User: A phenylalanine sits on a strand of my target, a Rieske domain-containing protein from Bacteroidota, right beside an aspartate. How does my minibinder meet this site?

Target: MKRLSIVMVLCSCFTTCRTPYDDIPIRDVNFTISINATNLIHTGGYEYFTGGISGIVIYRFDISTFYAYDRACPYDWADGGCVSVVELTLYDSLCGSSFNILNGYPYSGSKAEHPLRQYQTRLIDDYTLQVYN

Starting binder: FLERVEENLKIFEKKLKKLQKKAKKAPKKSAESRFLMIAVIIYTLVTKRMKEEIEKAMENLSEEERKEYEKVVKKVEKIIEKFEKLRKEMEEEQ

Computed backbone of the complex, before any changes:
Amino acid sequence: MKRLSIVMVLCSCFTTCRTPYDDIPIRDVNFTISINATNLIHTGGYEYFTGGISGIVIYRFDISTFYAYDRACPYDWADGGCVSVVELTLYDSLCGSSFNILNGYPYSGSKAEHPLRQYQTRLIDDYTLQVYN
Amino acid sequence: FLERVEENLKIFEKKLKKLQKKAKKAPKKSAESRFLMIAVIIYTLVTKRMKEEIEKAMENLSEEERKEYEKVVKKVEKIIEKFEKLRKEMEEEQ
Repeated sequence: MKRLSIVMVLCSCFTTCRTPYDDIPIRDVNFTISINATNLIHTGGYEYFTGGISGIVIYRFDISTFYAYDRACPYDWADGGCVSVVELTLYDSLCGSSFNILNGYPYSGSKAEHPLRQYQTRLIDDYTLQVYN
Repeated sequence: FLERVEENLKIFEKKLKKLQKKAKKAPKKSAESRFLMIAVIIYTLVTKRMKEEIEKAMENLSEEERKEYEKVVKKVEKIIEKFEKLRKEMEEEQ
């Protein structure tokens, strides 16, 4: 009885194999924002939104270019790791990973080995941004 | 458009001043100094893109309208130069 219980526990451990990219669940994202009510009215501005797995951060690079990422850190989102903007770096204070805000890829020295999940953006008009996947 | 750009330049100039102060205080070869360098590089890229957008908007303007845009372009160029100078100073101190 105890021998079988130990074996079953070990088998359970093996069935929880992590694949870093597949660990973050997929959630449908489709919403619009009014740019005037946010820091995204300014080029180089950023804003946080609810949505996705751990929230969404959006950065405006130029008049028509926005980068939207899930804040879930691919290394430790399940433990509460999420990124915030620190000096235009997307930083997870739990694991110390840092990500390039322009493309979502981890900087050298990060524990994360995969980029942040990125959402699509589209300007519906000059003041309305759609965020979706 | 030009009014929004000038508002943005005031924000960038405020950010530049804060970055200059932080760069002088940051320990050399620290994580803080690395984050500050990344910020300076990104602000330079964004400000250069802003200049390109203004210049593109000028292509279809009358001569009188262009004069106002040219004044704003000069302001943008000065801010680019300040960001580039700060980046070089930070690189020399690393």

Reply: Every structure here is computed, and every verdict on binding comes from a prediction about the interface, not a measurement. The binder's second helix sets Val46 and Arg49 against that phenylalanine, target Phe61, and reaches across target Leu88 to Tyr91. Its first helix runs along target Ile41, His42 and Thr43.

User: What does Leu19→Gln/Ile38→Leu/Arg49→Phe do to the binder?

Reply: It is predicted to be very harmful. In the start, Leu19 grazes target Glu87, Ile38 rests on target Tyr107, and Arg49 lies against target Phe61 while forming a salt bridge with Asp62. Phenylalanine cannot pair with that acid, but the variant has no reliable pose, and no single mutation can be blamed.

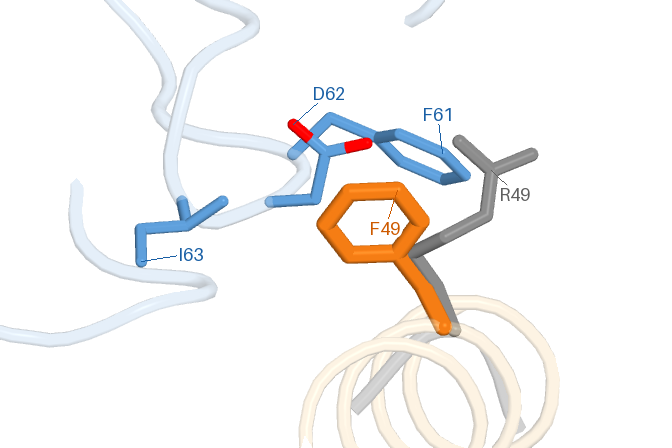
Arg49→Phe, overlaid on the earlier pose near target Phe61, Asp62 and Ile63, with the old side chain gray, the new one orange and target residues blue. In every panel, a dashed line is a polar contact in that particular model; some don't hold up in repeat predictions, and the text doesn't count them.

User: And Lys22→Asn/Arg49→Leu/Glu53→Gln?

Reply: Predicted affinity is far lower than for the start, with no convincing placement. Lys22 and Arg49 originally pair with target Glu87 and Asp62, respectively. Losing those salt bridges plausibly outweighs any relief from neutralizing binder Glu53, which sits near the like charge of Asp62.

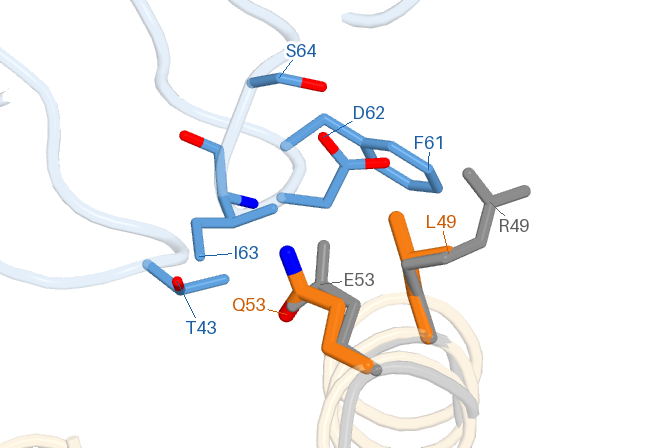
Glu53→Gln and Arg49→Leu, overlaid on the earlier pose near target Phe61, Asp62 and Ile63.

User: What about Glu7→Gly?

Reply: It is predicted to diminish binding. Glu7 only brushes target His42, but with glycine there, neighboring binder Asn8 loses its packing against His42 and its hydrogen bond to the target Thr43 backbone. Binder Met50 newly touches Thr43, apparently too little to compensate. Flexible glycine may loosen the first helix.

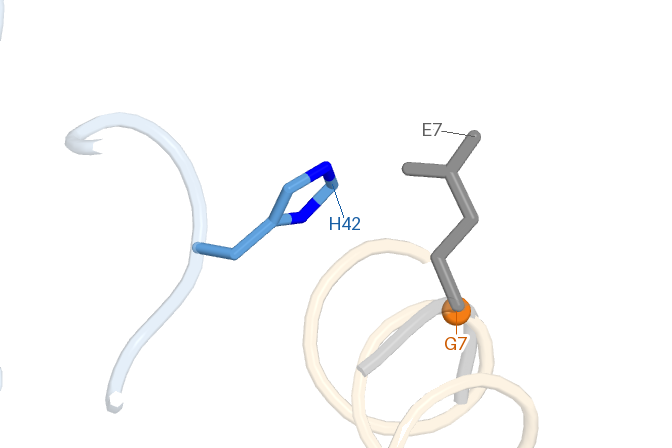
Glu7→Gly beside target His42.

User: How does Arg4→His/Phe35→Trp/Ile42→Leu fare?

Reply: By the model, it is much less likely to bind. In the start, Arg4 meets target Ile41, Ile42 meets target Leu88, and Phe35 nestles among target Val86, Glu87, Thr89, Tyr91 and Ser98. Tryptophan may be too bulky there, though with combined mutations and no dependable pose, that is a guess.

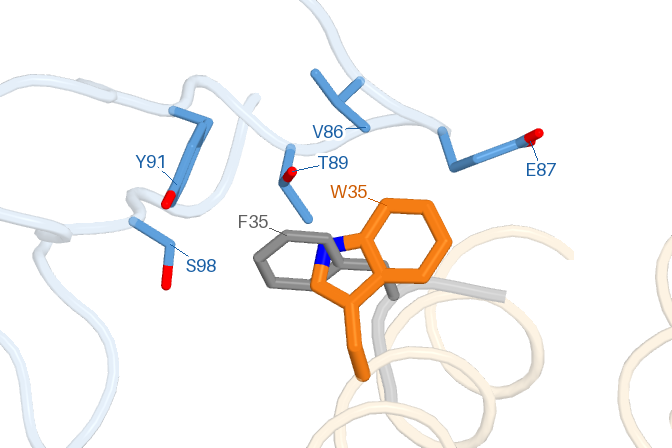
Phe35→Trp among target Val86, Glu87, Thr89, Tyr91 and Ser98.

User: What happens with Phe1→Leu?

Reply: It is predicted to destabilize the complex severely, leaving no trustworthy arrangement. Phe1, at the binder's tip, hardly reaches target Ile63, so the contacts do not explain such a large loss.

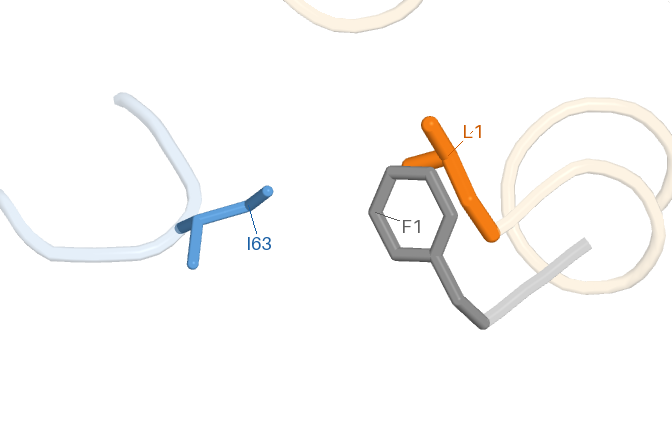
Phe1→Leu near target Ile63.

User: And Ala39→Lys?

Reply: Predicted affinity is much lower, and the binder's position becomes uncertain. Ala39, on the second helix, lies against target Glu87. A lysine beside a glutamate sounds attractive, but this spot probably has room only for a small side chain.

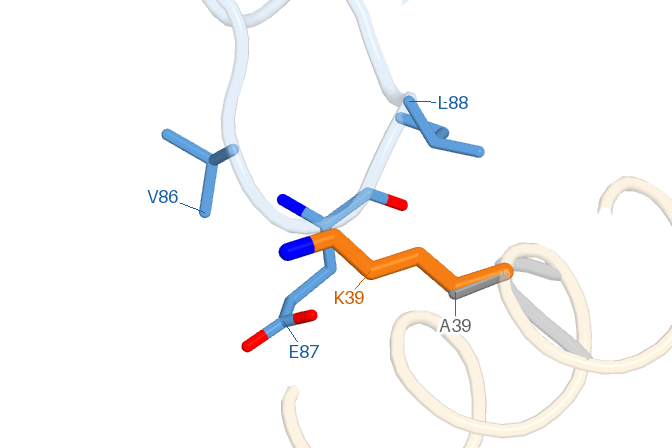
Ala39→Lys, overlaid on the earlier pose by target Val86, Glu87 and Leu88.

User: What comes of Leu36→Phe/Ile42→Val/Arg49→Gln?

Reply: Together they are predicted to diminish binding sharply. Leu36 originally leans on target Glu87, and Ile42 on target Leu88. Valine offers less nonpolar surface, phenylalanine adds bulk, and glutamine lacks the charge that pairs with target Asp62. Any of these could matter, and no credible pose emerges to distinguish them.

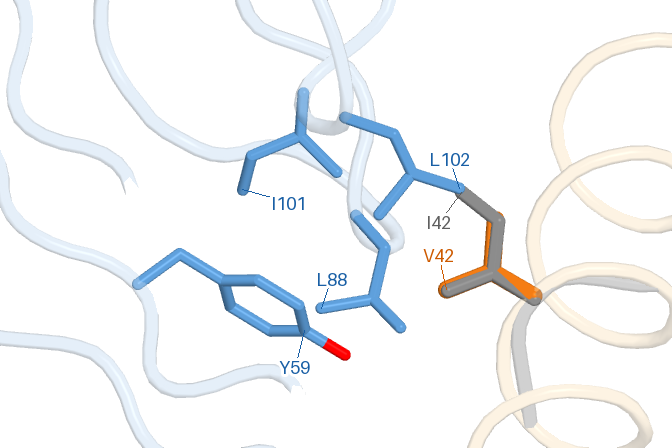
Ile42→Val, overlaid on the earlier pose near target Tyr59, Leu88, Ile101 and Leu102.

User: How about Leu36→Glu/Ile38→Tyr/Glu53→Gln?

Reply: This variant is far less likely to bind, according to the model, which cannot place it securely. Glu36 would bring a negative charge to target Glu87, where leucine packed before, and Tyr38 could crowd target Tyr107. The effect of Gln53 cannot be separated out.

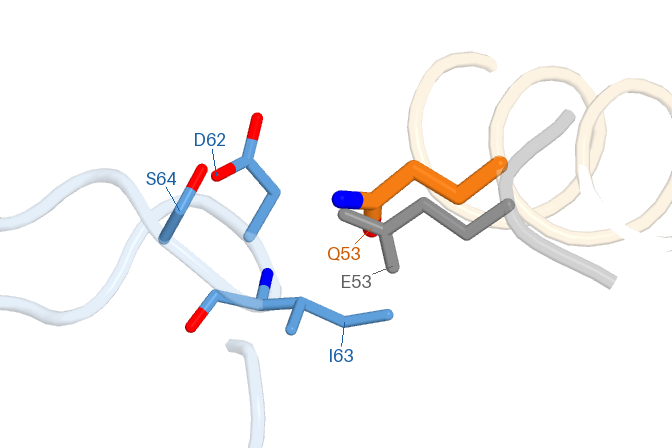
Glu53→Gln beside target Asp62, Ile63 and Ser64.

User: And Ile38→Thr alone?

Reply: It is predicted to be highly harmful, with no well-defined complex. Isoleucine presents a nonpolar surface to the ring of target Tyr107. Threonine is smaller and polar, so that hydrophobic contact appears to matter.

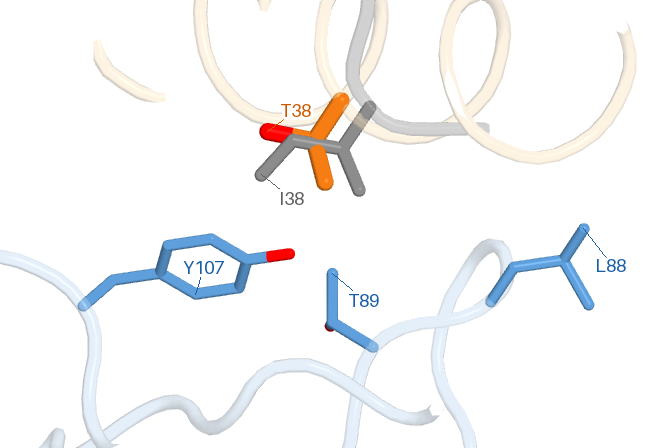
Ile38→Thr near target Leu88, Thr89 and Tyr107.

User: What does Val46→Met do?

Reply: It is predicted to stabilize the complex, and this variant replaces the start as the running best. Valine touches target Thr43 and Phe61, while methionine keeps both and reaches Gly44, suggesting that a longer, flexible chain fills the space better. Binder Lys15 also gains a salt bridge with target Glu87, and binder Asn8 trades packing against target His42 for a hydrogen bond to Thr43.

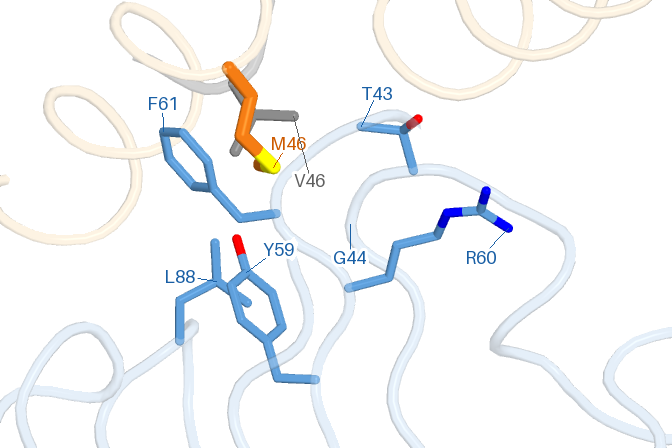
Val46→Met among target Thr43, Gly44, Tyr59 and Phe61.

User: With Met46 carried forward, what about Phe1→Ile/Leu45→Gly/Arg49→Phe?

Reply: Predicted affinity is far lower, and no pose is reliable. In the running best, Phe1 rests against target Ile63, while Leu45 and Arg49 cover target Phe61. Glycine removes a side chain there, and Phe49 forfeits the salt bridge to target Asp62. Every Arg49 replacement so far fares badly, but always alongside other mutations.

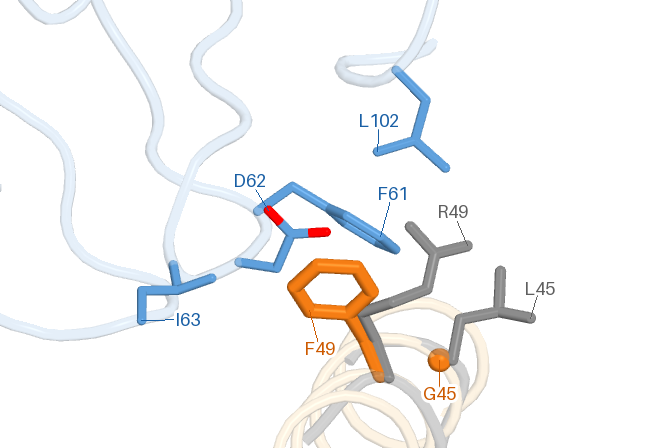
Arg49→Phe and Leu45→Gly, overlaid on the earlier pose near target Phe61, Asp62 and Leu102.

User: And Phe12→Leu?

Reply: It is predicted to diminish binding greatly. The Phe12 ring lies against target Thr43, whereas leucine makes no lasting target contact, presumably because it falls short. The salt bridge from binder Lys15 to target Glu87 also disappears.

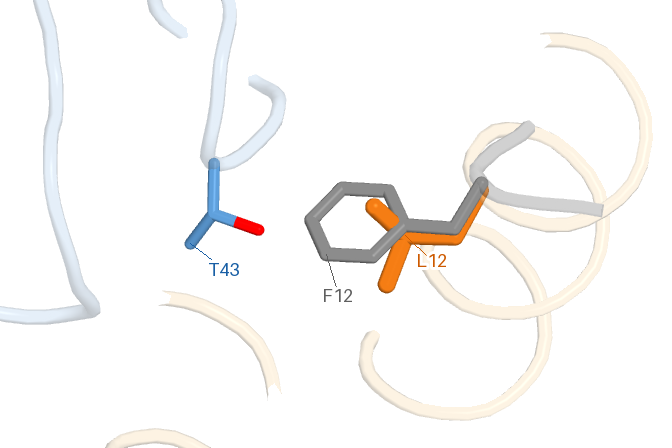
Phe12→Leu beside target Thr43.

User: What about Arg4→Glu/Phe12→Trp/Arg34→Glu?

Reply: The combination is predicted to be harmful. Trp12 keeps the packing against target Thr43 and adds a hydrogen bond to its backbone. However, Glu4 loses arginine's contact with target Ile41, and Glu34 its faint touch on target Ser98 and Tyr107. The glutamates may be the cost, though tryptophan is not tested alone.

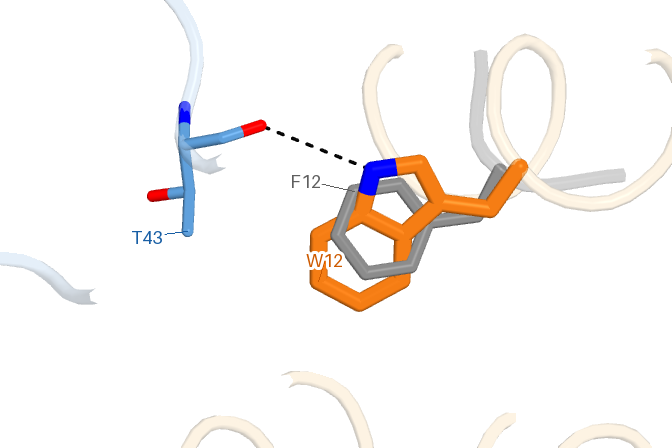
Phe12→Trp beside target Thr43.

User: How does Met46→Ile compare?

Reply: It is predicted to destabilize the complex strongly. Isoleucine retains target Phe61 but loses Thr43 and Gly44, and binder Lys15 lets go of target Glu87. Like valine, it branches close to the backbone, so methionine's unbranched reach seems to suit this position better.

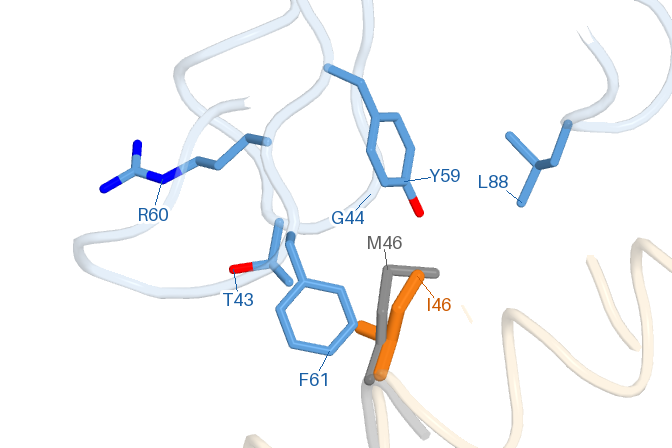
Met46→Ile among target Thr43, Gly44, Tyr59 and Phe61.

User: What happens with Asn8→Asp/Ala31→Gln/Glu53→Ile?

Reply: These are predicted to boost binding, and all three enter the running best. Asp8 keeps the hydrogen bonds to target His42 and Thr43, adding packing and a backbone hydrogen bond at Thr43, which binder Met46 no longer touches. Gln31 reaches target Tyr91, where alanine had no stable contact. Ile53 gives up a hydrogen bond to the target Ile63 backbone, but lies against Asp62 and Ile63 without glutamate's repelling charge. Each could contribute, and none is isolated.

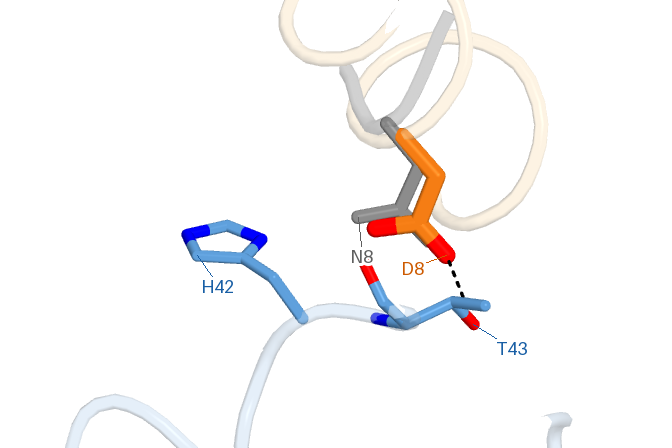
Asn8→Asp beside target His42 and Thr43.

User: On that design, what does Arg34→Met do?

Reply: It is predicted to be harmless but brings no gain, so the running best stands. Arg34 has no persistent target contact here, and methionine merely skims target Ser98, consistent with a position at the rim.

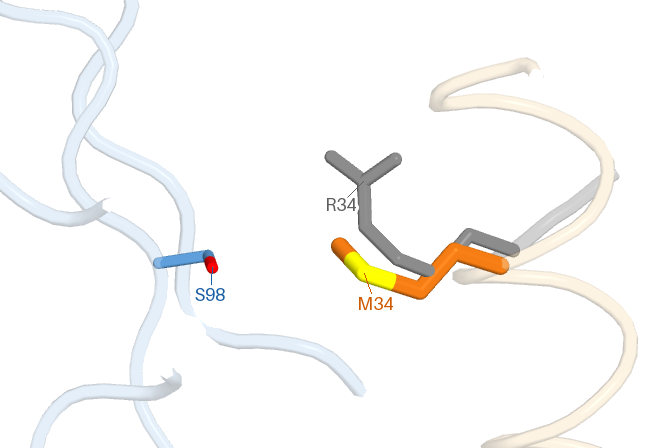
Arg34→Met near target Ser98.

User: And Arg4→Glu/Asp8→Leu/Leu45→Glu?

Reply: The model finds this variant much less likely to bind and gives it no firm placement. Leucine cannot make aspartate's side-chain hydrogen bonds to target His42 and Thr43, Glu45 would press a charge against target Phe61, and Glu4 replaces the arginine resting on target Ile41. The damage may be shared.

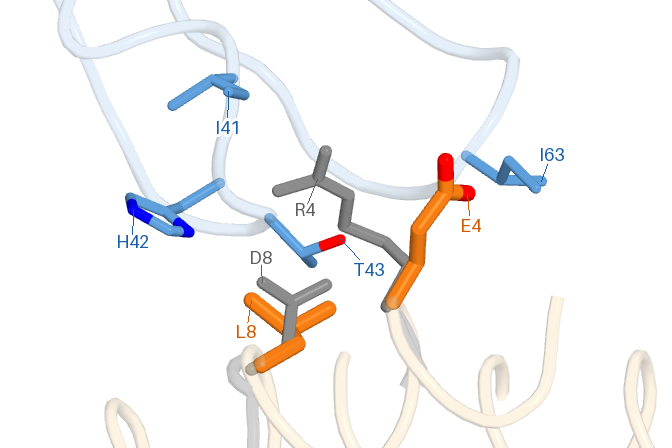
Asp8→Leu and Arg4→Glu, overlaid on the earlier pose near target Ile41, His42 and Thr43.

User: What about Ser62→Lys?

Reply: Predicted affinity is essentially unchanged, and the mutation is not kept. Neither residue in this binder loop holds a contact with the target. Elsewhere, binder Arg4 gains a hydrogen bond to the target Ile41 backbone but approaches the like charge of target Arg60, effects that may offset each other.

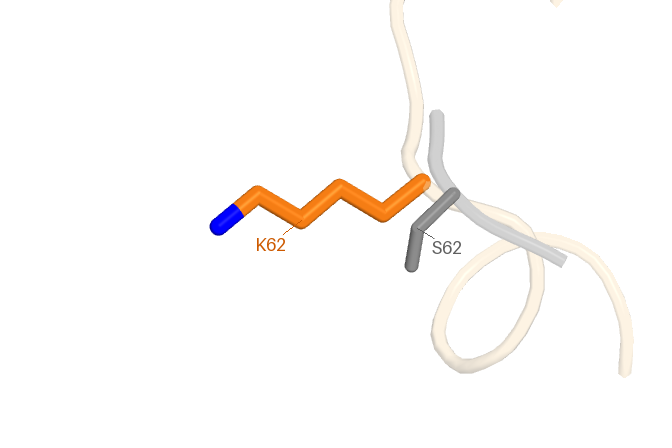
Ser62→Lys, with no target residue close enough to draw.

User: Which design is best overall?

Reply: The one carrying Asn8→Asp/Ala31→Gln/Val46→Met/Glu53→Ile. Its predicted affinity is far higher than the start's, and its interface is modelled with confidence.

Final binder: FLERVEEDLKIFEKKLKKLQKKAKKAPKKSQESRFLMIAVIIYTLMTKRMKEIIEKAMENLSEEERKEYEKVVKKVEKIIEKFEKLRKEMEEEQ

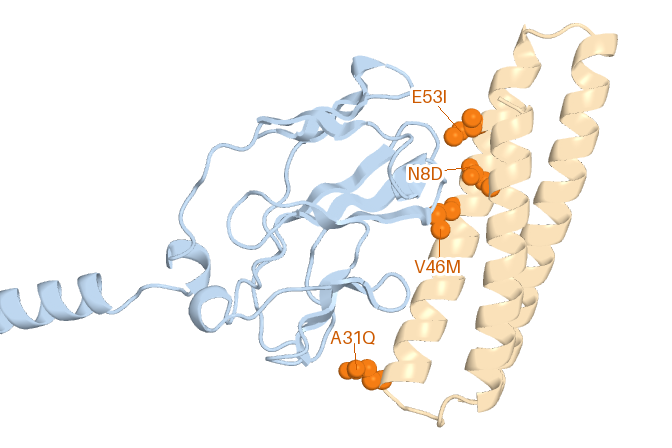
The final complex, with the target pale blue, the binder pale orange and side chains that differ from the start as orange spheres.

User: So what does this target want from a binder?

Reply: The predictions favor a closely fitted nonpolar face with polar partners around it. Single mutations give the clearest evidence: long, unbranched Met46 against target Gly44 and Phe61, an aromatic ring at binder position 12 against target Thr43, hydrophobic Ile38 against target Tyr107, and small Ala39 beside target Glu87. Binder Phe1 is also favored, for unclear reasons.

Contacts and combined mutations suggest the rest. Binder Phe35 and Gln31 meet target Tyr91, binder Ile42 and Tyr43 cover target Leu88, and binder Leu45 flanks target Phe61. Binder Asp8 supplies hydrogen bonds to target His42 and Thr43. The target's acids take positive partners, Lys15 and Lys22 for Glu87 and Arg49 for Asp62, with uncharged Ile53 nearby.

The predictions argue against glycine in the contacting helices and against shortening the packing side chains or enlarging Ala39. More tentatively, they disfavor removing the salt bridges or facing target Phe61, Asp62 or Glu87 with an acid.